Interviewer: What is the target?

Designer: A 3'-5' exonuclease from Actinomycetes, or possibly one domain of it. The binder is a nanobody.

Interviewer: And the site?

Designer: It consists of helices and adjoining loops from two stretches of the chain, mixing charged, polar and hydrophobic residues. Every structure and binding outcome here is a computed prediction, not a measurement.

Interviewer: The target sequence is MPFDYTAIDFETANPFRGSPCSVGLVKVRGGVTVDERHWLMRPPAGHDDFSPWNVRVHGISAGSVARLPRWRDFLPRVVDFIDGDVLVAHNASFDASVLCQACEVDGLETPDLEYVCTRDMAKELWPLSDHKLPTVMKAVGKVMVGHHDALADARAVVAVVDGMRRQLQHVGSLRELAGALDVQVKELRRARLRVR

The starting nanobody is QVQLQESGGGLVQAGGSLRLSCAASGRGFTVIGMGWYRQAPGKERELVATIFRRGFALYADSVRGRFTIARDNAKNTVYLQMNSLNPEDTAVYYCNALVRLLEVGINEHYWGQGTQVTVSS

Backbone model:
């Protein structure tokens, strides 16, 4: 498979991961960005209190989303955009937890998707002071602009993947890149499924 | 800082086998990945095979099933076993290593000088 994937980033209203208030999505085909989406949403009912710390970080308030549909109404749009792509995120266990927990509290089935973490790949490839998104962006020769904006952060993930491709030179797909850097492509549902 | 030493090339009849080796030597580095590219006269250099430090290997489609890449991490050495050779495998084979230079904290590609493989019909 060529470099076909969807980069994803969530912002959450509060420390509970099932509280998404924003999602950024960047669709990549053959290593080239072909589509983008940025949505604000009201988090699931009962989990839509906005923590002052989270608001300070990303600038989204309860008022900004008060008249928007909730997560359950956005999930079909998110799934349609992803269209079965492998998801790529920086610190991807966070975004996977957002998806899983937001679906769980809304009584929705977790999408059957795979994901891979650019932070874990960056740890294997670059010896940096830390592997936060701005630090890794600097290592690929880019300045992080608009950090904590979901779409800007999803775009940064694509830039990180491109930088990794340039460094390795011979990998022809996202799965080969992950394999070269000893990072597992994980399944969103695997840890939650019971053998029947 | 890093030197690559290739060996094992030569002349072989079609259907035969050769084994290439490449050792990375020097101080102050670790190997991220090593492998071979080849270049036939009038053609562009192409990947043959590469292996990463944890054992993940990539092969060109034209050599899959005939060539096997393996590594010895303790010696920073990579081996390419080339079986069922045919005249189209004739090329100069270049070792490549992607290394991490520990003192400066950057990654660099190093290339060998090349070794000739000639497969006669």
């Amino acid at each position: 498979m060529p470099f076909d994937y969807t980069a994803i980033d969530f912002e959450t209203a509060n420390p509970f991961r099932g509280s998404p208030c924003s999602v950024g999505l960047v669709k990549v085909r053959g290593g080239v960005t072909v589509d983008e989406r940025h949505w604000l949403m009201r988090p699931p009912a009962g989990h839509d209190d906005f923590s002052p710390w989270n608001v300070r970080v990303h600038g989204i308030s309860a008022g900004s989303v008060a008249r928007l549909p909730r997560w359950r109404d956005f999930l079909p749009r998110v799934v349609d955009f992803i269209d079965g792509d492998v998801l790529v995120a920086h610190n991807a266990s966070f975004d996977a937890s957002v998806l899983c927990q937001a679906c769980e509290v809304d009584g929705l089935e977790t999408p059957d998707l795979e994901y891979v973490c650019t932070r874990d790949m960056a740890k294997e490839l670059w010896p940096l002071s830390d592997h936060k998104l701005p630090t890794v962006m600097k290592a690929v020769g880019k300045v992080m602009v608009g950090h904590h904006d979901a779409l800007a952060d999803a775009r940064a993930v694509v830039a990180v993947v491109d930088g990794m491709r340039r460094q390795l030179q011979h990998v022809g797909s996202l799965r080969e890149l992950a394999g070269a850097l000893d990072v597992q492509v994980k399944e969103l549902r695997r840890a939650r499924l019971r053998v029947r | 800082q890093v030197q690559l030493q290739e060996s094992g090339g030569g002349l072989v009849q079609a259907g035969g086998s050769l084994r290439l080796s490449c050792a990375a030597s020097g101080r102050g580095f670790t190997v991220i990945g090593m492998g071979w590219y080849r270049q036939a006269p009038g053609k562009e250099r192409e990947l043959v095979a590469t292996i990463f430090r944890r054992g993940f290997a990539l092969y060109a489609d034209s050599v899959r099933g005939r060539f096997t890449i393996a590594r010895d991490n303790a010696k920073n050495t990579v081996y390419l076993q080339m079986n069922s050779l045919n005249p189209e495998d004739t090329a100069v084979y270049y070792c490549n290593a992607l290394v991490r230079l520990l003192e400066v904290g950057i990654n660099e590609h190093y290339w060998g000088q090349g070794t000739q493989v000639t497969v006669s019909s």

Numbering runs sequentially along each chain, with no antibody scheme. How does the nanobody sit at first?

Designer: Its CDR2 reaches from the target's Glu124 to His170 and the stretch from Glu176 to Asp182. CDR3 lies along Glu124 to Pro127 and beside Gln167, while framework residues Tyr37 and Leu47 meet His170.

Interviewer: Mutations are always in the nanobody, and each round is compared with the incumbent, the best design so far. What does Arg100 to Lys do in CDR3?

Designer: Predicted affinity is lower. Arginine hydrogen-bonds to the target backbone at Glu124 and Leu125. Lysine still rests against Pro127 but keeps only the Glu124 bond, perhaps because its amine cannot span what the broader guanidinium does.

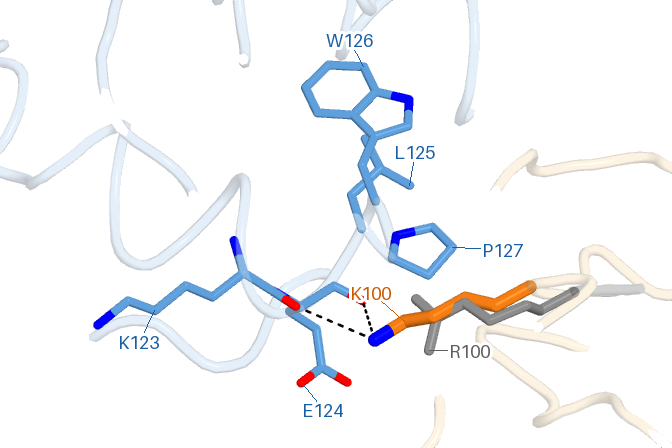
Arg100 to Lys beside target residues Lys123 to Pro127, with the old side chain gray, the new one orange and the target blue. These views use one predicted model apiece and draw its polar contacts as dashes; the text follows the consensus of the predictions, so the two can differ.

Interviewer: And Gly105 to Gln, in the same loop?

Designer: It is predicted to be harmless. Glycine only grazes the target's Pro127, and glutamine lies against it, but the extra contact brings no clear gain. The starting design remains the incumbent.

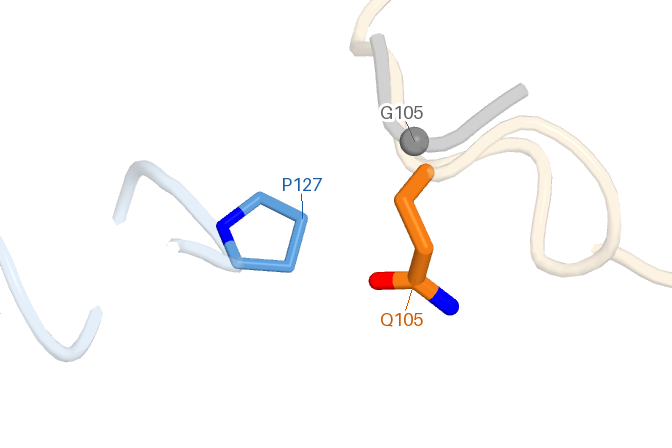
Gly105 to Gln beside the target's Pro127.

Interviewer: Next come Arg54 to Gln and Phe56 to Ala in CDR2, with Asn107 to Trp in CDR3.

Designer: The set is predicted to be severely damaging, and the nanobody can no longer be placed reliably. In the incumbent, Arg54 forms salt bridges with the target's Glu124 and Asp182, Phe56 covers Glu176, Gly179 and Ala180, and Asn107 hydrogen-bonds to Gln167 and the Leu125 backbone. Lost charge, lost surface or added bulk could each be responsible.

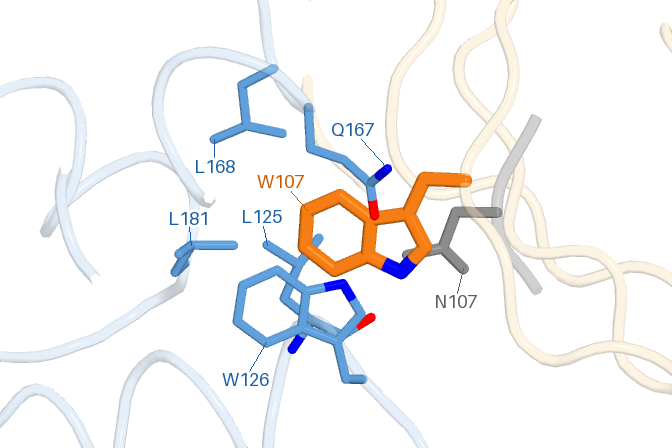
Asn107 to Trp, overlaid on the incumbent's pose, near the target's Leu125, Trp126 and Gln167.

Interviewer: What about Phe52 to Leu, in CDR2?

Designer: That alone is expected to reduce affinity sharply, leaving no dependable binding mode. Phenylalanine sits against the target's His170 and Ala180. Leucine is also hydrophobic, so the position probably needs the size or flat face of a ring.

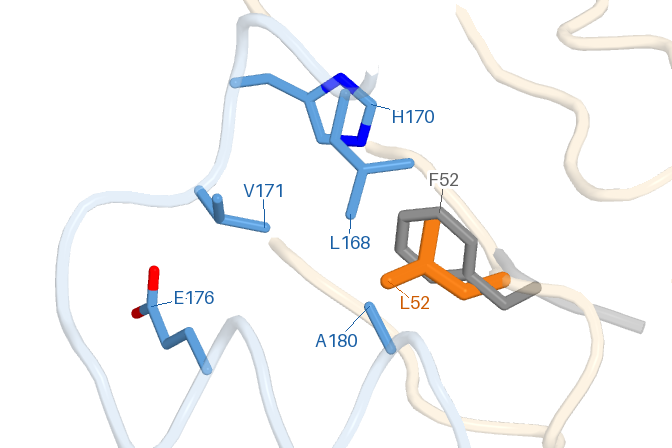
Phe52 to Leu, overlaid on the incumbent's pose, near the target's Leu168, His170 and Ala180.

Interviewer: Now Phe52 to Tyr, together with Arg100 to Lys and Gly105 to Gln.

Designer: This variant outperforms in silico and becomes the incumbent. Tyr52 keeps a ring against the target's Ala180 and meets Leu168 in place of His170. Lys100 bonds to the backbone of Lys123 and Glu124 and lies along Glu124, Leu125 and Pro127, while Gln105 also touches Pro127. Elsewhere, the nanobody's Ile32 gains contact with Leu125, and its His109 leaves Gln169.

Interviewer: Which mutation deserves the credit?

Designer: None can claim it. Tyrosine is a plausible contributor, since neither partner helps separately, but it is never tried alone and the effect may need the combination.

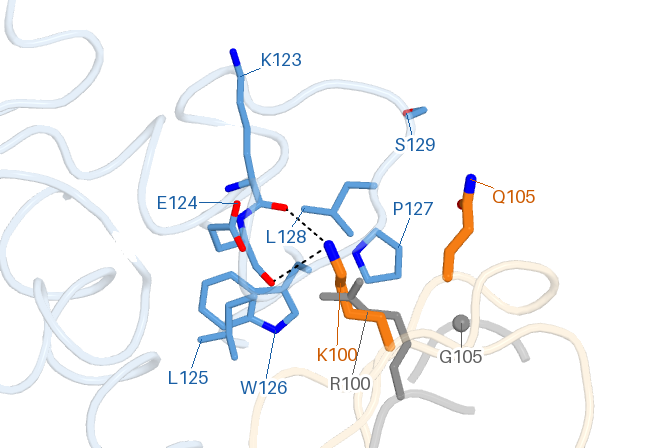
Arg100 to Lys and Gly105 to Gln beside target residues Lys123 to Ser129.

Interviewer: How about Thr50 to Asn in CDR2, with Asn107 to Ala?

Designer: The pair is predicted to be advantageous, and both are carried forward. Position 50 has no stable target contact in either design. Ala107 gives up asparagine's bond to the Leu125 backbone, but nestles against the target's Gln167 and bonds to it through its own backbone. A compact residue may fit better, though the contacts do not fully explain the gain.

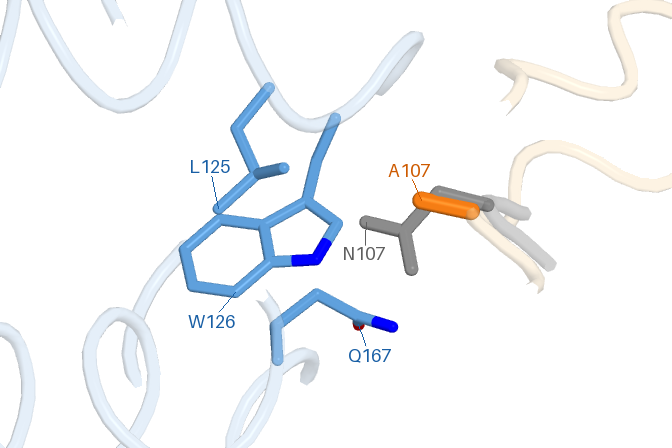
Asn107 to Ala near the target's Leu125, Trp126 and Gln167.

Interviewer: Take Arg53 to Lys and Phe56 to Leu in CDR2, plus Glu108 to Asp in CDR3.

Designer: Predicted affinity is far lower, and no convincing complex emerges. Arg53 normally makes a salt bridge with the target's Glu124, Phe56 covers the patch around Gly179, and Glu108 only brushes Gln167. Each swap looks conservative, but together they may sacrifice needed reach and shape. The blame cannot be divided.

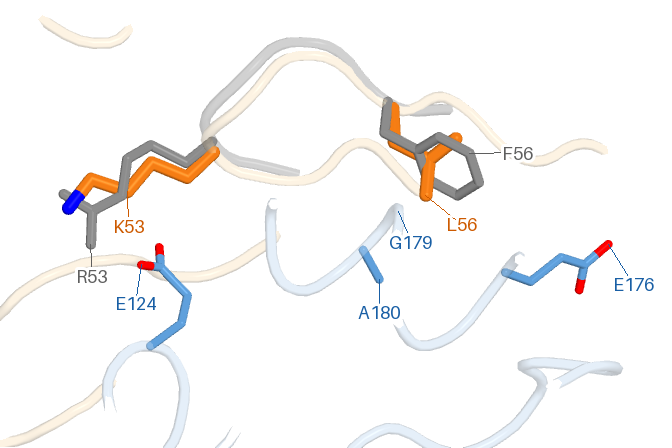
Phe56 to Leu and Arg53 to Lys, overlaid on the incumbent's pose, near the target's Glu124, Glu176, Gly179 and Ala180.

Interviewer: What happens with Arg54 to Asn and Leu58 to Asn in CDR2, alongside Lys100 to Ile?

Designer: The variant underperforms badly in silico, and it docks differently. Asn54 trades the salt bridge with the target's Asp182 for hydrogen bonds involving Gly179, Val183 and Gln184. Asn58 bonds to Glu176 but loses leucine's contact with Val171. Ile100, whose side chain cannot donate hydrogen bonds, ends up at Leu168, away from Glu124. The new contacts apparently do not compensate for the old arrangement.

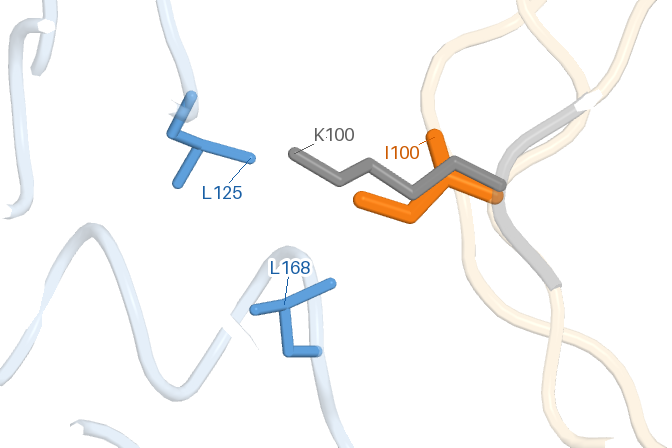
Lys100 to Ile near the target's Leu125 and Leu168, with the old binder overlaid on the new pose.

Interviewer: And Arg54 to Lys, with Leu101 to Ile in CDR3?

Designer: They are predicted to be tolerated, without displacing the incumbent. Lys54 still touches the target's Asp182 but loses the salt bridge, so that bridge seems dispensable here. Either residue at 101 only skims Pro127, and Lys100 loses contact with Leu125.

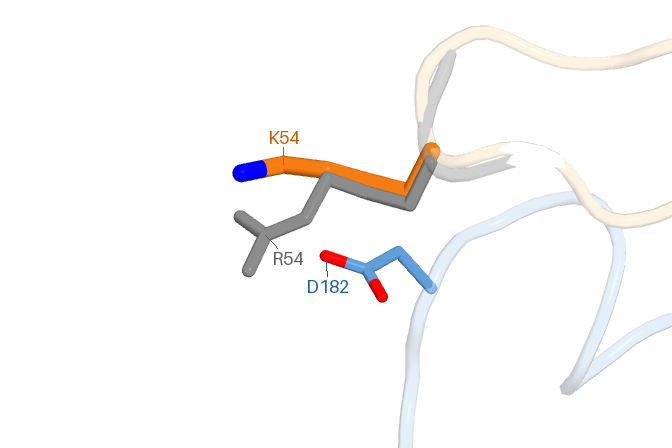
Arg54 to Lys beside the target's Asp182.

Interviewer: What of Ala107 to Thr with His109 to Asp, both in CDR3?

Designer: Predicted affinity is about unchanged, so neither is kept. Thr107 adds a hydrogen bond to the target's Leu125 backbone, while Asp109 loses histidine's contacts with Gln167 and Gln169. The target's His170 also gains bonds from the nanobody's Asn50 and Tyr52 and loses contact with Tyr37. Gains and losses may be cancelling.

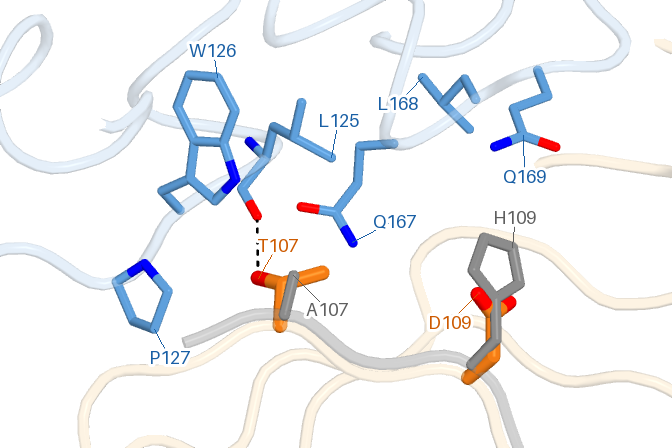
Ala107 to Thr and His109 to Asp near the target's Leu125, Gln167 and Gln169.

Interviewer: And Ala107 to Thr by itself?

Designer: It is expected to enhance affinity, and this becomes the incumbent. Threonine keeps alanine's contacts with the target's Gln167 and adds the bond to the Leu125 backbone. It seems to combine a compact fit with hydrogen bonding, linking both stretches of the site. The comparison also suggests that Asp109 offsets this benefit in the previous round.

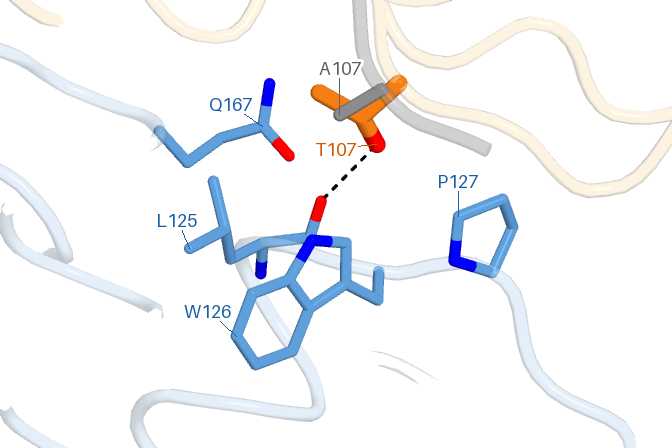
Ala107 to Thr near the target's Leu125, Trp126, Pro127 and Gln167.

Interviewer: How does Leu58 to Ile fare?

Designer: The swap is predicted to be harmless, but is not adopted. Isoleucine keeps the contact with the target's Val171 and drops that with Glu176, suggesting that the hydrophobic pairing matters more.

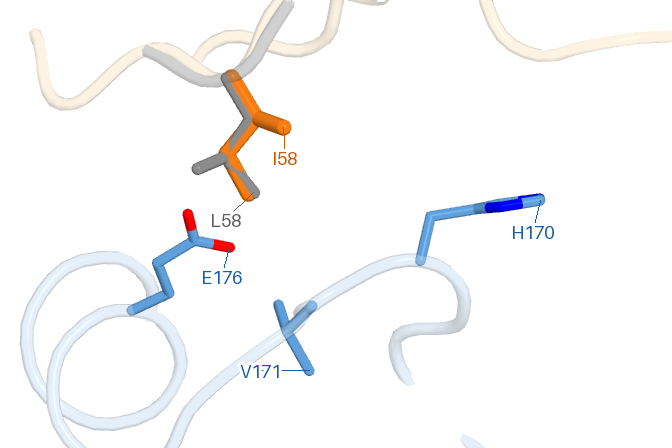
Leu58 to Ile near the target's His170, Val171 and Glu176.

Interviewer: Consider Ile32 to Arg in CDR1, with Leu102 to Phe and Thr107 to Ile in CDR3.

Designer: Together they are predicted to be very harmful, and the docking becomes uncertain. Arginine puts a charge where Ile32 meets the target's hydrophobic Leu125, and Ile107 lacks the hydroxyl to bond with that residue's backbone. Phenylalanine adds bulk where Leu102 hardly reaches Pro127. Any of these could contribute.

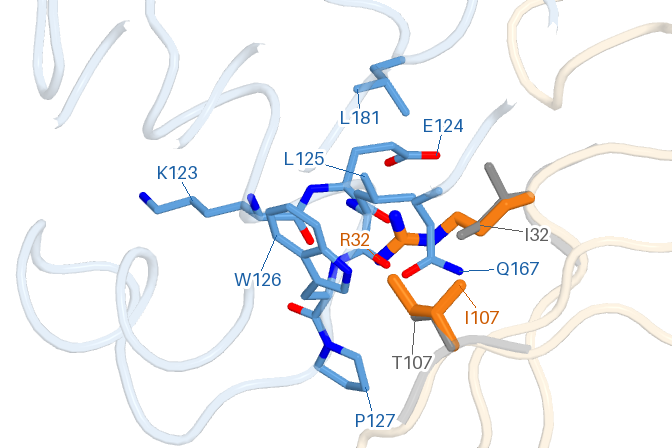
Thr107 to Ile and Ile32 to Arg, overlaid on the incumbent's pose, near the target's Glu124, Leu125 and Gln167.

Interviewer: What about Val99 to Ala, in CDR3?

Designer: There is no clear change in predicted affinity, and valine stays. Neither side chain makes lasting contact with the target, so trimming it probably costs the interface little.

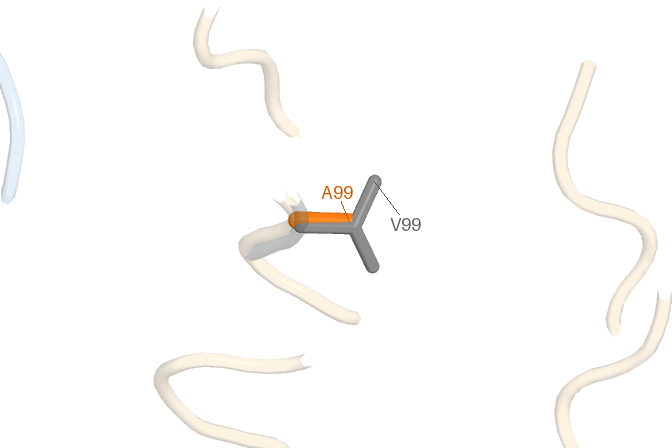
Val99 to Ala, with no target residue close enough to be drawn.

Interviewer: Now Leu101 to Ile, Gln105 to Glu and His109 to Asp.

Designer: This combination underperforms in silico. The incumbent's Gln105 touches the target's Pro127 and hydrogen-bonds to its backbone. Glutamate cannot donate that bond and only skirts Pro127 to Ser129. Asp109 loses the bond to the Gln167 backbone, Lys100 loses some contact with Glu124, and Ile101 stays peripheral. The acidic replacements are the likelier cause, since backbone carbonyls need donors.

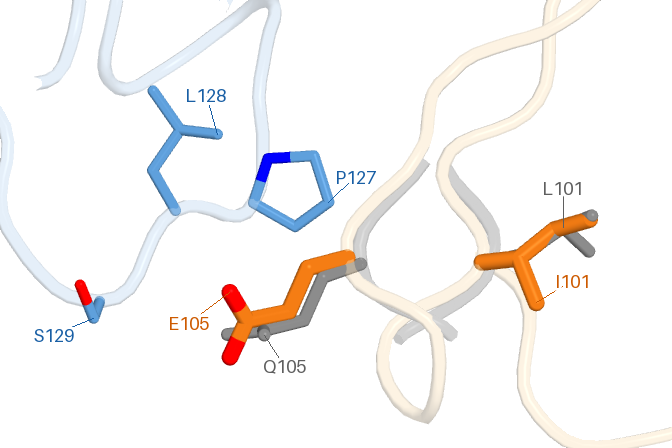
Gln105 to Glu and Leu101 to Ile near the target's Pro127, Leu128 and Ser129.

Interviewer: And Leu102 to Ile?

Designer: It is predicted to be tolerated, and the incumbent stands. Both side chains sit at the fringe of the target's Pro127. The nanobody's His109 picks up contact with Gln169, to no clear benefit.

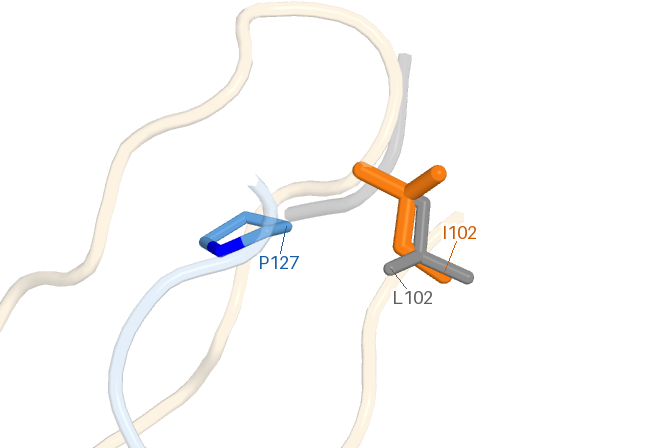
Leu102 to Ile beside the target's Pro127.

Interviewer: What comes of Phe56 to Tyr, with Leu98 to Met in CDR3?

Designer: Expect a steep fall in predicted affinity. Tyr56 covers the same target residues as phenylalanine, and Met98 extends from Leu168 to Leu125 and Gln167, although Lys100 loses some contact with Glu124. These contacts do not explain so large a loss. The added hydroxyl or the longer methionine might fit poorly, but neither is tried alone.

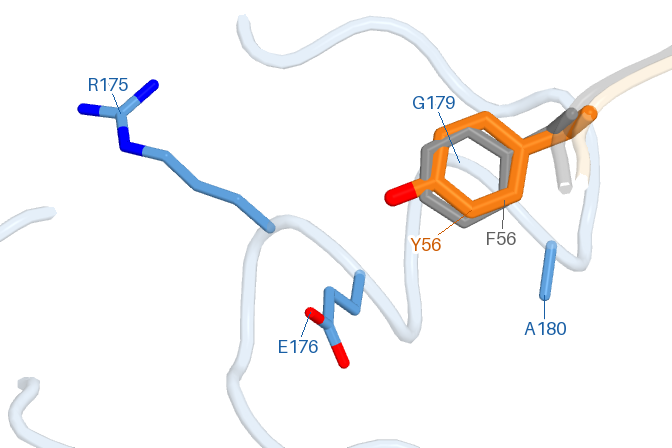
Phe56 to Tyr near the target's Arg175, Glu176, Gly179 and Ala180.

Interviewer: And Arg54 to Asn with Gln105 to Glu?

Designer: The pair is expected to reduce affinity. Asn54 replaces the salt bridge with hydrogen bonds to the target's Asp182 and the Gly179 backbone. Glu105 again loses the Pro127 bond, and Lys100 some contact with Glu124. The nanobody's Leu98 and His109 gain contacts with Gln167 and Gln169 respectively, apparently without compensating. Glu105 recurs in weaker predictions, but losing the charge at 54 may also matter.

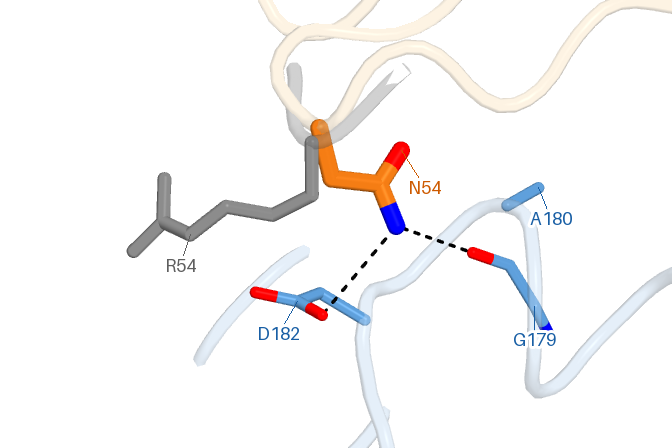
Arg54 to Asn near the target's Gly179, Ala180 and Asp182.

Interviewer: Which design is best overall?

Designer: The one from the round with Ala107 to Thr alone. Relative to the start, it carries Thr50 to Asn, Phe52 to Tyr, Arg100 to Lys, Gly105 to Gln and Asn107 to Thr. It far outperforms the start in silico, and its interface is modelled with confidence.

Its sequence is QVQLQESGGGLVQAGGSLRLSCAASGRGFTVIGMGWYRQAPGKERELVANIYRRGFALYADSVRGRFTIARDNAKNTVYLQMNSLNPEDTAVYYCNALVKLLEVQITEHYWGQGTQVTVSS

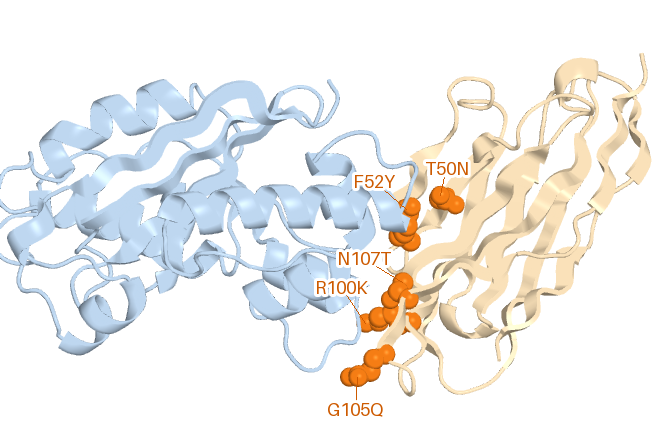
The final complex, with the target pale blue, the nanobody pale orange and side chains that differ from the start as orange spheres.

Interviewer: So what does this target want from a binder?

Designer: The predictions favor an aromatic ring at nanobody position 52, against the target's Leu168 and Ala180, and a compact hydrogen-bonding threonine at 107, between Leu125 and Gln167. They favor donors facing the target backbone: Lys100 at Glu124, Gln105 at Pro127 and His109 at Gln167, though lysine is favored only in combination. The best design also keeps Phe56 over Gly179 and Ala180, positive residues at 53 and 54 facing Glu124 and Asp182, hydrophobic residues at 32, 58 and 98, and Tyr37 and Leu47 against His170. Positions 99, 101 and 102 accept modest aliphatic swaps.

The clearest thing to avoid is leucine at 52. Evidence from combined mutations also argues against replacing Phe56, putting acids at 105 or 109, or placing bulky hydrophobic residues at 107.